Side-chain swaps in a nanobody against a DUF559 domain-containing protein

The target was a DUF559 domain-containing protein from Alphaproteobacteria, possibly a single domain of it.

Target sequence: MERFKSRARRLRESQTSAEAKLWQALRNRQLARWKLRRQHPVDRYVVDFATLDGKLIIEVDGVTHSSSAEIERDKARTEVLEACGFRVLRVSNTDVYENLEGVLELIETSLRFE

Starting nanobody: EVQLLESGGGEVQPGGSLRLSCAASGFTLESSYMSWYRQAPGKQREWVSVILLSGSTFYAESVKGRFTISRDNAKNTLYLQMSSLRAEDTAVYYCARDPAYISRRGPSSWGQGTLVTVKP

Here is the predicted structure of the unmutated complex.
């Protein structure tokens, strides 16, 4: 019981750390004109990062999807967000920790190609 | 004139592997963001993978760990190595230049597509 609670807490903390790491890096990249917002509500969801001017949502995903239900929920979430007019860029915690420069390139390119 | 030509599609059993190729002409492949999309019968075209100018790669969650995007700059050719194929991977696969996932304007060029069928 306590072991499972501790594992779940560590997983949530790892996801929060990856989000925080990405947020810090985004502020250092002079993206202020896009007014990126953290933990922003869109429709029925709260997304990790959003810019209304760039119509871009960035999601940092730490969950290993092992069931059809989890995969379908993520697909439905993306479809709703896209119906609201956003592009949805989804990266994993591993992407952030192991390839932060690539994640930043992807975000900057997505914003500059308007 | 920019052209993208996909090949390597075909029929495969579940759990099988295929390698798709996309021969590019009219531009240097390594100077563009290159991606794969797919469209299953009756569904909207969906993004599969992208390779960035740096060589960094990203994948849709549904294919992560099973598909690998790569490029051969000497042959000006993009690849998608597919393994552990499933019935839901059945689709026409397209390569695209400067994908909509990165650009608000959408891909600047598309290939004609190559059909992958994973038998039930």
């Amino acid at each position: 019981m306590e072991r499972f609670k501790s594992r779940a807490r560590r997983l949530r903390e790892s996801q929060t750390s990856a989000e925080a790491k990405l947020w810090q890096a985004l502020r250092n990249r002079q993206l202020a004109r896009w007014k990126l917002r953290r933990q922003h509500p869109v429709d029925r969801y709260v997304v990790d990062f959003a810019t209304l001017d760039g119509k871009l949502i960035i999601e940092v995903d730490g969950v290993t999807h092992s069931s059809s239900a989890e995969i379908e929920r993520d697909k439905a979430r993306t479809e709703v967000l896209e119906a609201c007019g956003f592009r949805v860029l989804r990266v994993s915690n591993t992407d952030v920790y192991e390839n932060l420069e690539g994640v930043l390139e992807l975000i900057e390119t997505s914003l500059r190609f308007e | 004139e920019v052209q993208l030509l996909e090949s390597g599609g075909g029929e495969v059993q579940p759990g099988g592997s295929l390698r798709l190729s996309c021969a590019a002409s009219g531009f240097t492949l390594e100077s563009s963001y290159m991606s794969w999309y797919r469209q299953a019968p009756g569904k909207q075209r969906e993004w599969v993978s992208v390779i960035l100018l740096s060589g960094s790669t990203f994948y849709a969650e549904s294919v992560k760990g099973r598909f690998t995007i790569s490029r051969d700059n000497a042959k000006n050719t993009l690849y998608l190595q597919m393994s552990s194929l499933r019935a839901e991977d059945t689709a026409v696969y397209y390569c695209a230049r400067d994908p909509a996932y990165i650009s608000r304007r959408g891909p600047s060029s598309w290939g004609q597509g190559t059909l992958v069928t994973v038998k039930p």

Every structure and binding effect described here was computed, and none was measured.

1. Note on L53F: predicted binding went down. This swap put an aromatic ring in place of a leucine in the binder's CDR2. Neither version could be placed reliably on the target, so no contact explained the loss. The starting sequence remained the template, the best design so far and the basis for the next candidate.

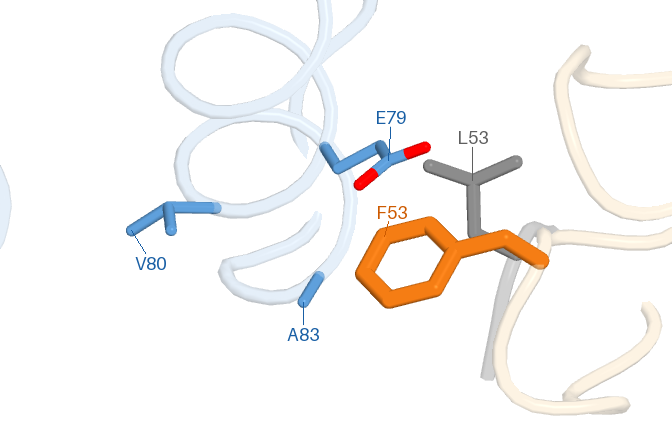
L53F near target E79, V80 and A83, with the old binder laid onto the new pose, the old side chain gray, the new one orange and target residues blue. Only one of the repeated predictions is pictured each time, with dashes for its possible hydrogen bonds; the text goes by what most predictions agree on, which may be fewer bonds.

2. The S54R candidate was a stronger predicted binder than the template. With serine at this CDR2 position there had been no dependable pose. Arginine lay against target E105, forming a salt bridge and a backbone hydrogen bond with it. Pairing a positive charge with that acidic helix probably helped locate the loop, and S54R was kept.

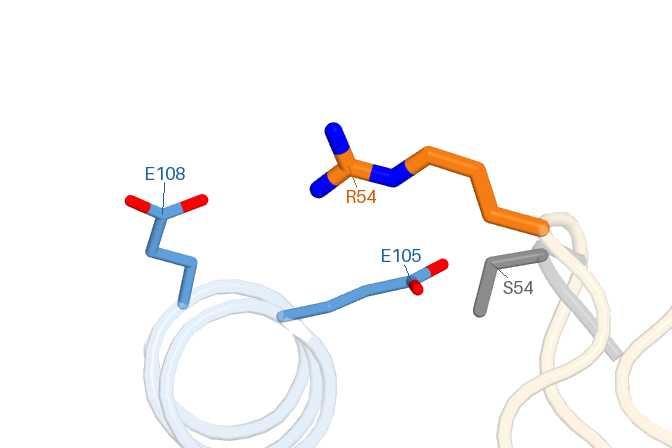
S54R beside target E105 and E108.

3. For S56L, computed affinity fell sharply relative to the template. Binder S56, in CDR2, had hydrogen-bonded to target N99. A leucine side chain cannot do that, and the candidate had no convincing pose, suggesting that the site needed a polar group.

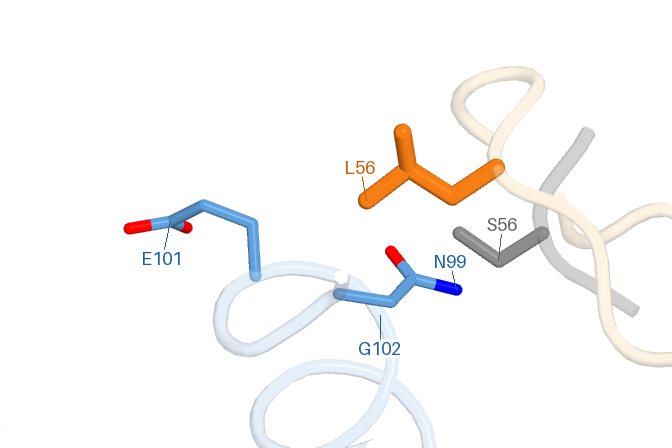
S56L with target N99, E101 and G102.

4. With S56N, predicted binding went up. Where serine had bonded to target N99, asparagine rested on target G102 and hydrogen-bonded to E105. Binder L53 also gained a backbone hydrogen bond to that glutamate. The longer, still polar side chain seemed to suit this stretch of helix, and it was carried forward.

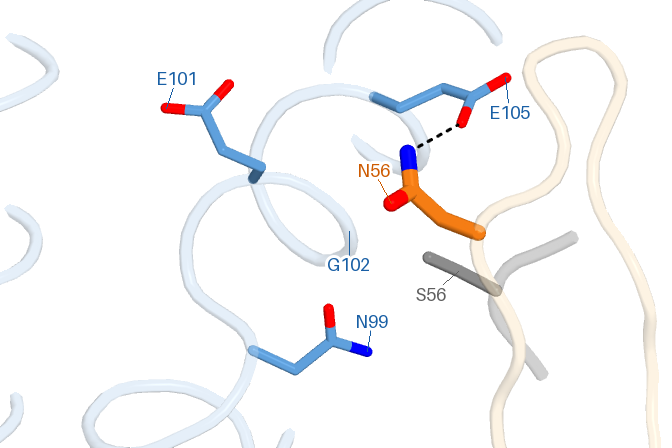
S56N among target N99, E101, G102 and E105.

5. The I102T candidate was about equal to the template in modelled binding. In CDR3, isoleucine had packed against target L89, whereas the smaller threonine only grazed target R87, V88 and S110. Binder L53 picked up a contact with target F113, perhaps compensating. The template kept its isoleucine.

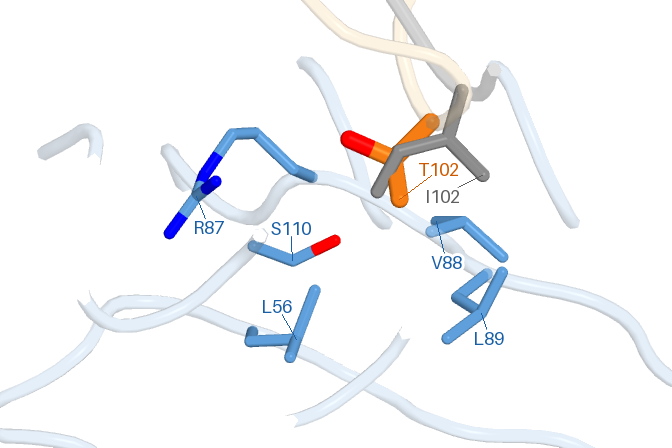
I102T with target R87, V88, L89 and S110.

6. For L52K, expected affinity dropped steeply. Binder L52, in CDR2, had lain against target E105 and L106, and with lysine no reliable pose emerged. Despite the nearby glutamate, the position appeared to need hydrophobic packing more than a positive charge.

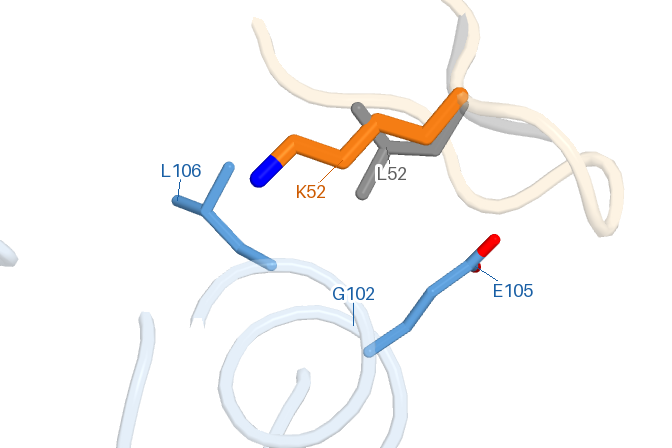
L52K laid onto the earlier design's pose, near target G102, E105 and L106.

7. Note on R54K+N56G: predicted binding went far down. In the template, binder R54 contacted target E105 and by now made its salt bridge to E108, while binder N56 touched target G102 and bonded to E105. The candidate could not be positioned with confidence. Losing the guanidinium, the amide or both might have been responsible.

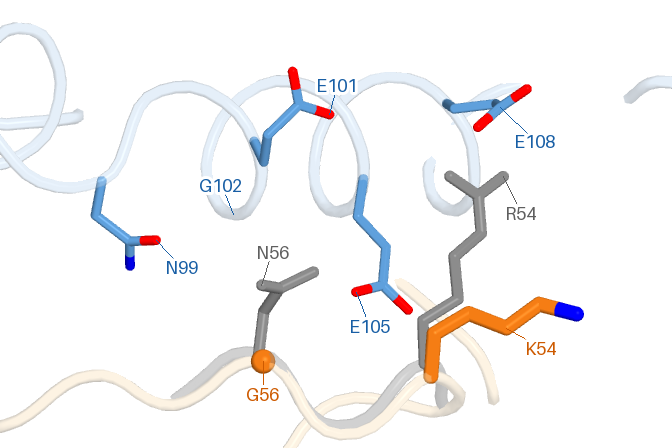
R54K+N56G laid onto the earlier design's pose, near target G102, E105 and E108.

8. The I102S candidate was much the same as the template in computed binding. Serine gave up isoleucine's contact with target L89 and found no consistent partner, so that hydrophobic contact was apparently worth little. The swap was not retained.

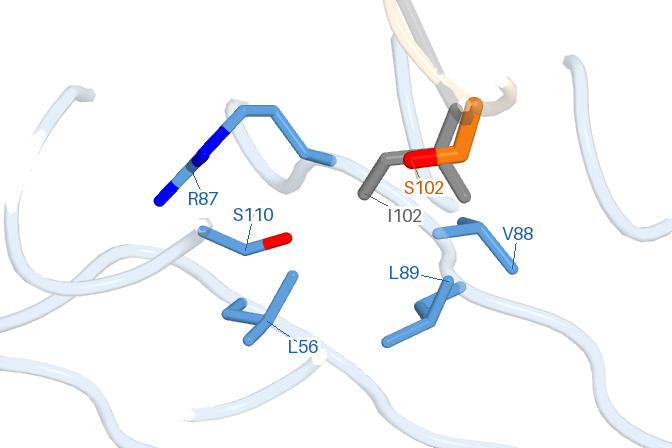
I102S with target R87, V88, L89 and S110.

9. For F58Y, predicted affinity fell a long way. Binder F58, in CDR2, had nestled against target D95, G102, V103 and L106, and adding one hydroxyl left no trustworthy pose. This largely nonpolar patch may have lacked either the room or a hydrogen-bond partner for it.

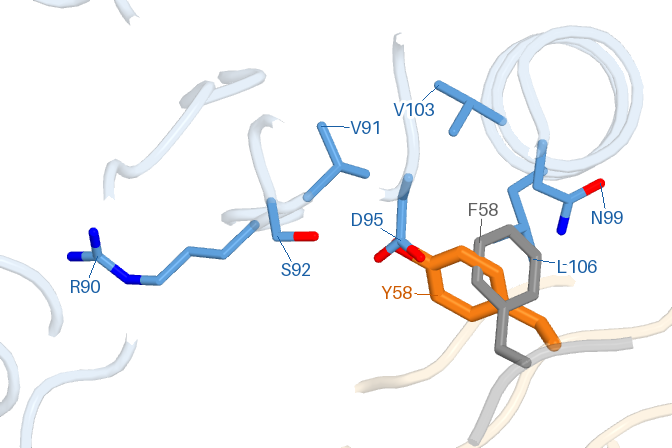
F58Y near target D95, N99, V103 and L106.

10. With Y33P, modelled binding went up. The CDR1 tyrosine had contacted target L106 and T109 and hydrogen-bonded to the latter, while proline leaned on target F113 instead. The contacts alone did not explain the gain, though proline may have stiffened the loop or relieved crowding. Y33P joined the template.

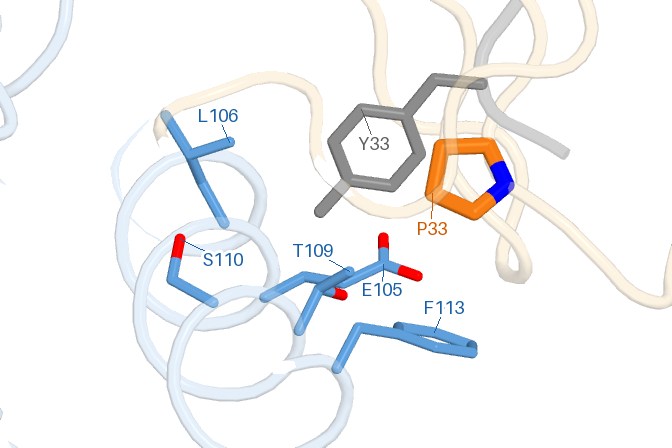
Y33P with target L106, T109 and F113.

11. The P99R candidate was predicted to bind about as well as the template. In CDR3, proline had rested on target F113, whereas arginine only brushed it and T109. Binder L53 gained packing against target F113, binder A100 met target S110, and binder Y101 hydrogen-bonded to the backbone of target R90. These additions brought no clear advantage, and the template stood.

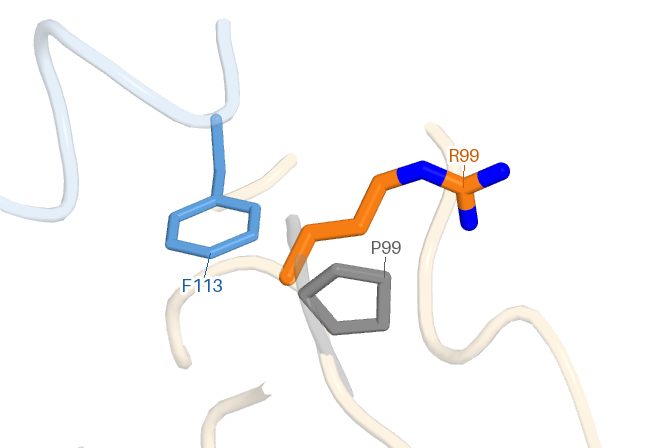
P99R beside target F113.

12. For P99R+I102T, computed affinity stayed level. Arginine again only skimmed target F113, while threonine this time preserved isoleucine's contact with target L89. Binder L53, A100 and Y101 gained packing against target F113, S110 and L89, respectively. Once more, extra contacts did not make a better candidate, and the pair was set aside.

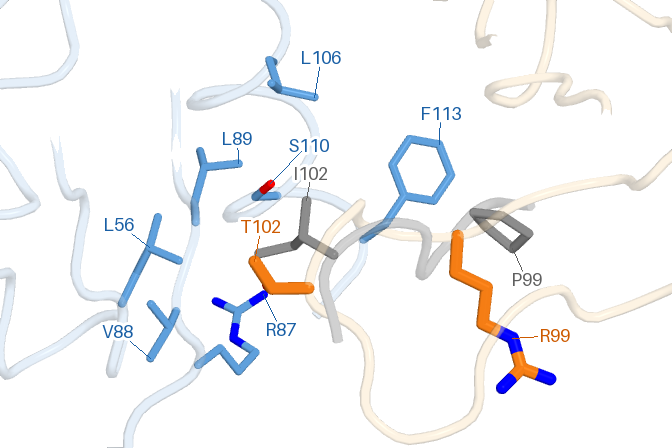
P99R+I102T with target L89, S110 and F113.

13. Note on L52Y: predicted binding went down. Tyrosine kept leucine's contacts with target E105 and L106 and also reached T109, so the contacts offered no obvious cause. Taken with the lysine result, this suggested a preference for a moderately sized, wholly nonpolar side chain.

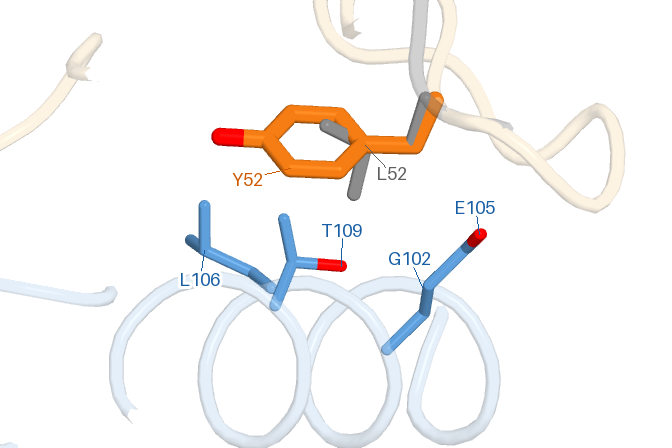
L52Y against target G102, E105, L106 and T109.

14. The F58L+I102T candidate was a stronger predicted binder than the template. Binder L58 kept the ring's contacts with target D95, G102 and L106 but not V103, and binder T102 lay against target R87 and V88 instead of L89. Binder N56 gained packing against target E101. Binder S103 hydrogen-bonded to target E82 and paired backbone to backbone with target V88, plausibly securing CDR3 along that strand. I102T had been neutral in earlier settings, but F58L was never tried alone, so neither could take sole credit. Both were kept.

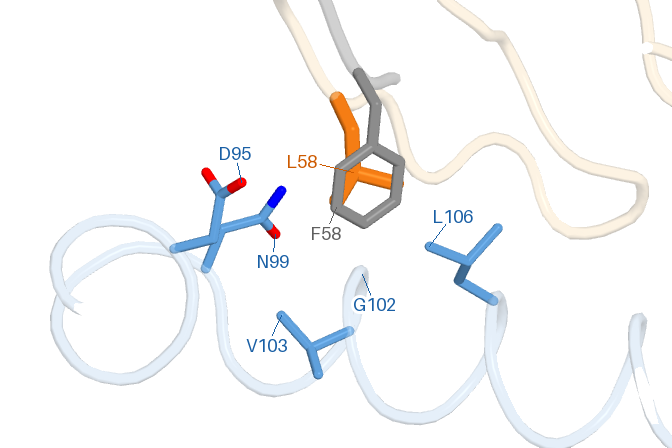
F58L with target D95, G102, V103 and L106.

15. For L53P, expected affinity held steady. Leucine had made a backbone hydrogen bond to target E105 and touched F113, whereas proline, which has no backbone NH, sat against target T109. The new packing or a stiffer CDR2 may have offset the losses. The template kept its leucine.

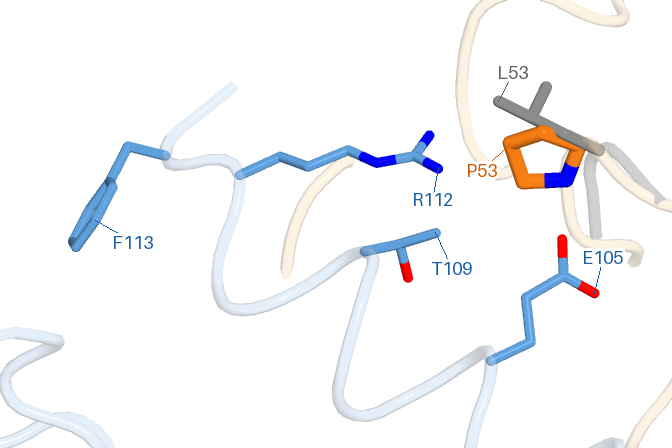
L53P near target E105, T109, R112 and F113.

16. With Y101L, predicted binding stayed put. The CDR3 tyrosine had covered target L106 and T109, and leucine retained only L106. Binder R104 also lost its hydrogen bond to the backbone of target E82. An aliphatic side chain seemed sufficient here, but with nothing gained, tyrosine stayed.

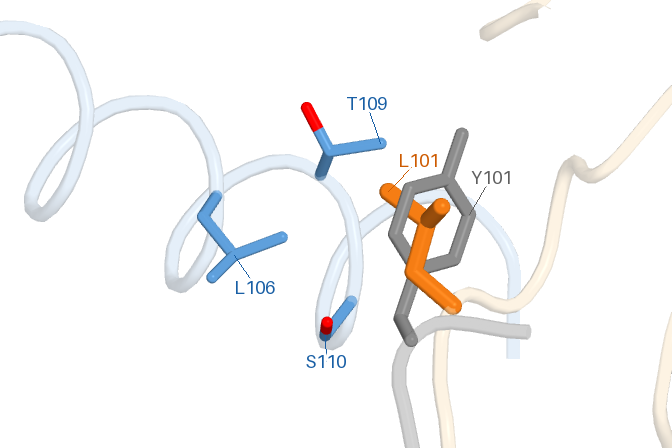
Y101L beside target L106, T109 and S110.

17. The T57Y candidate was modelled as a weaker binder than the template. Both residues made the same backbone hydrogen bond from CDR2 to target N99. The losses appeared in CDR3, where binder S103 and R104 gave up bonds to the backbones of target V88 and E82, respectively. The bulky ring may have acted indirectly, by altering how the nanobody sat.

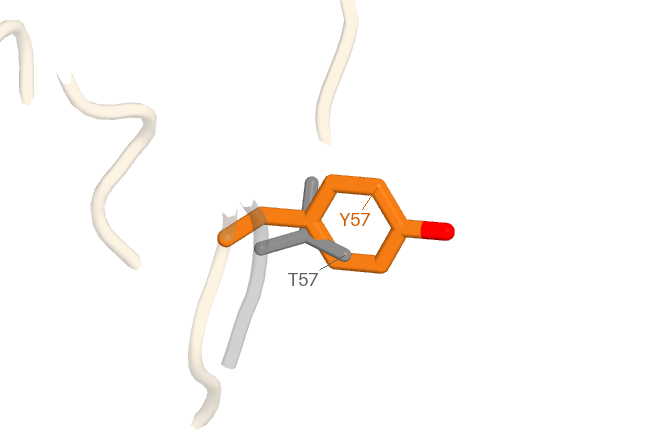
T57Y, with no target residue close enough to be drawn.

18. For N56G, computed affinity fell. Asparagine had packed against target E101 and G102 and bonded to E105, while glycine offered only a backbone hydrogen bond to E105. Binder L58 also lost touch with target G102, although binder L52 and Y101 gained contacts with target T109 and L89, respectively. The missing amide and a looser loop were both plausible causes.

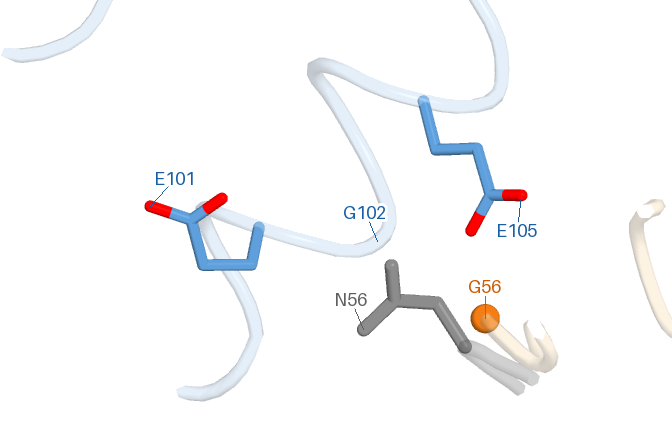
N56G with target E101, G102 and E105.

19. Note on L58R: predicted binding went down heavily. Arginine formed a salt bridge with target D95 and still touched L106, but lost leucine's contact with G102. Meanwhile, binder framework residue K64 lost its own bridge to target D95, and binder T57 and S103 lost hydrogen bonds to target N99 and E82. Binder T102 gained packing against target L89 and a bond to S110. Arginine seemed merely to replace an existing ion pair while bringing charge into a mostly nonpolar patch.

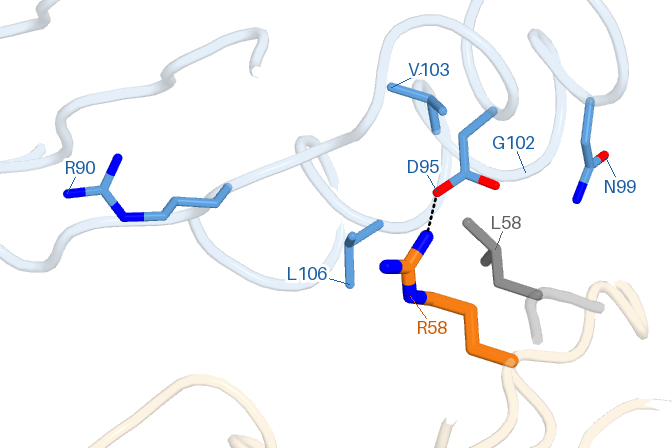
L58R among target D95, N99, G102 and L106.

The best design overall was candidate 14, carrying Y33P+S54R+S56N+F58L+I102T. Its predicted binding was far better than that of the starting nanobody, with moderate confidence in the modelled interface.

Final nanobody: EVQLLESGGGEVQPGGSLRLSCAASGFTLESSPMSWYRQAPGKQREWVSVILLRGNTLYAESVKGRFTISRDNAKNTLYLQMSSLRAEDTAVYYCARDPAYTSRRGPSSWGQGTLVTVKP

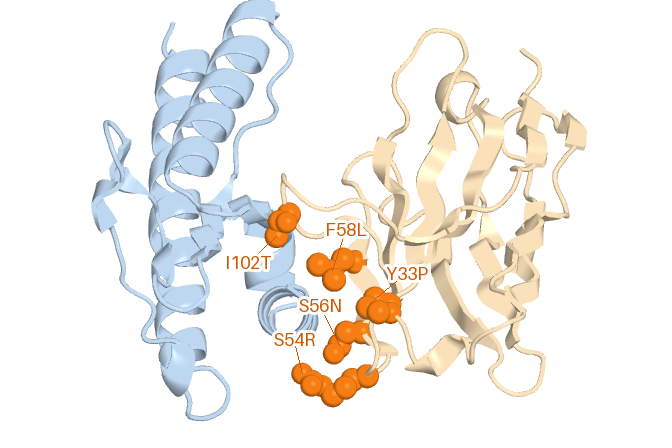
The whole final complex, with the target pale blue, the binder pale orange and the side chains that differ from the start as orange spheres.

The predictions favored a binder that set CDR2 against the target helix running through G102, E105 and L106. On the binder, that meant arginine at 54 to meet target E105 and E108, and a compact hydrogen-bonding residue at 56, where asparagine did best. Binder positions 52 and 58 favored nonpolar side chains, both leucine in the end, though the gain with L58 came together with T102. The backbone of binder T57 held target N99, and binder K64 paired with target D95.

In CDR3, binder Y101 covered target L106 and T109, while binder T102, S103 and R104 engaged the region of target E82, R87 and V88. The swaps tried at binder 99, 101 and 102 were tolerated, and in CDR1 proline was favored over tyrosine at 33. The predictions argued against lysine or tyrosine at binder 52, leucine or glycine at 56, tyrosine at 57, and tyrosine or arginine at 58. Position 53 accepted proline, whereas phenylalanine there was disfavored in the starting design. Despite the target's acidic side chains, added positive charge improved predicted binding only at binder 54, and it was best kept away from the packing positions 52 and 58.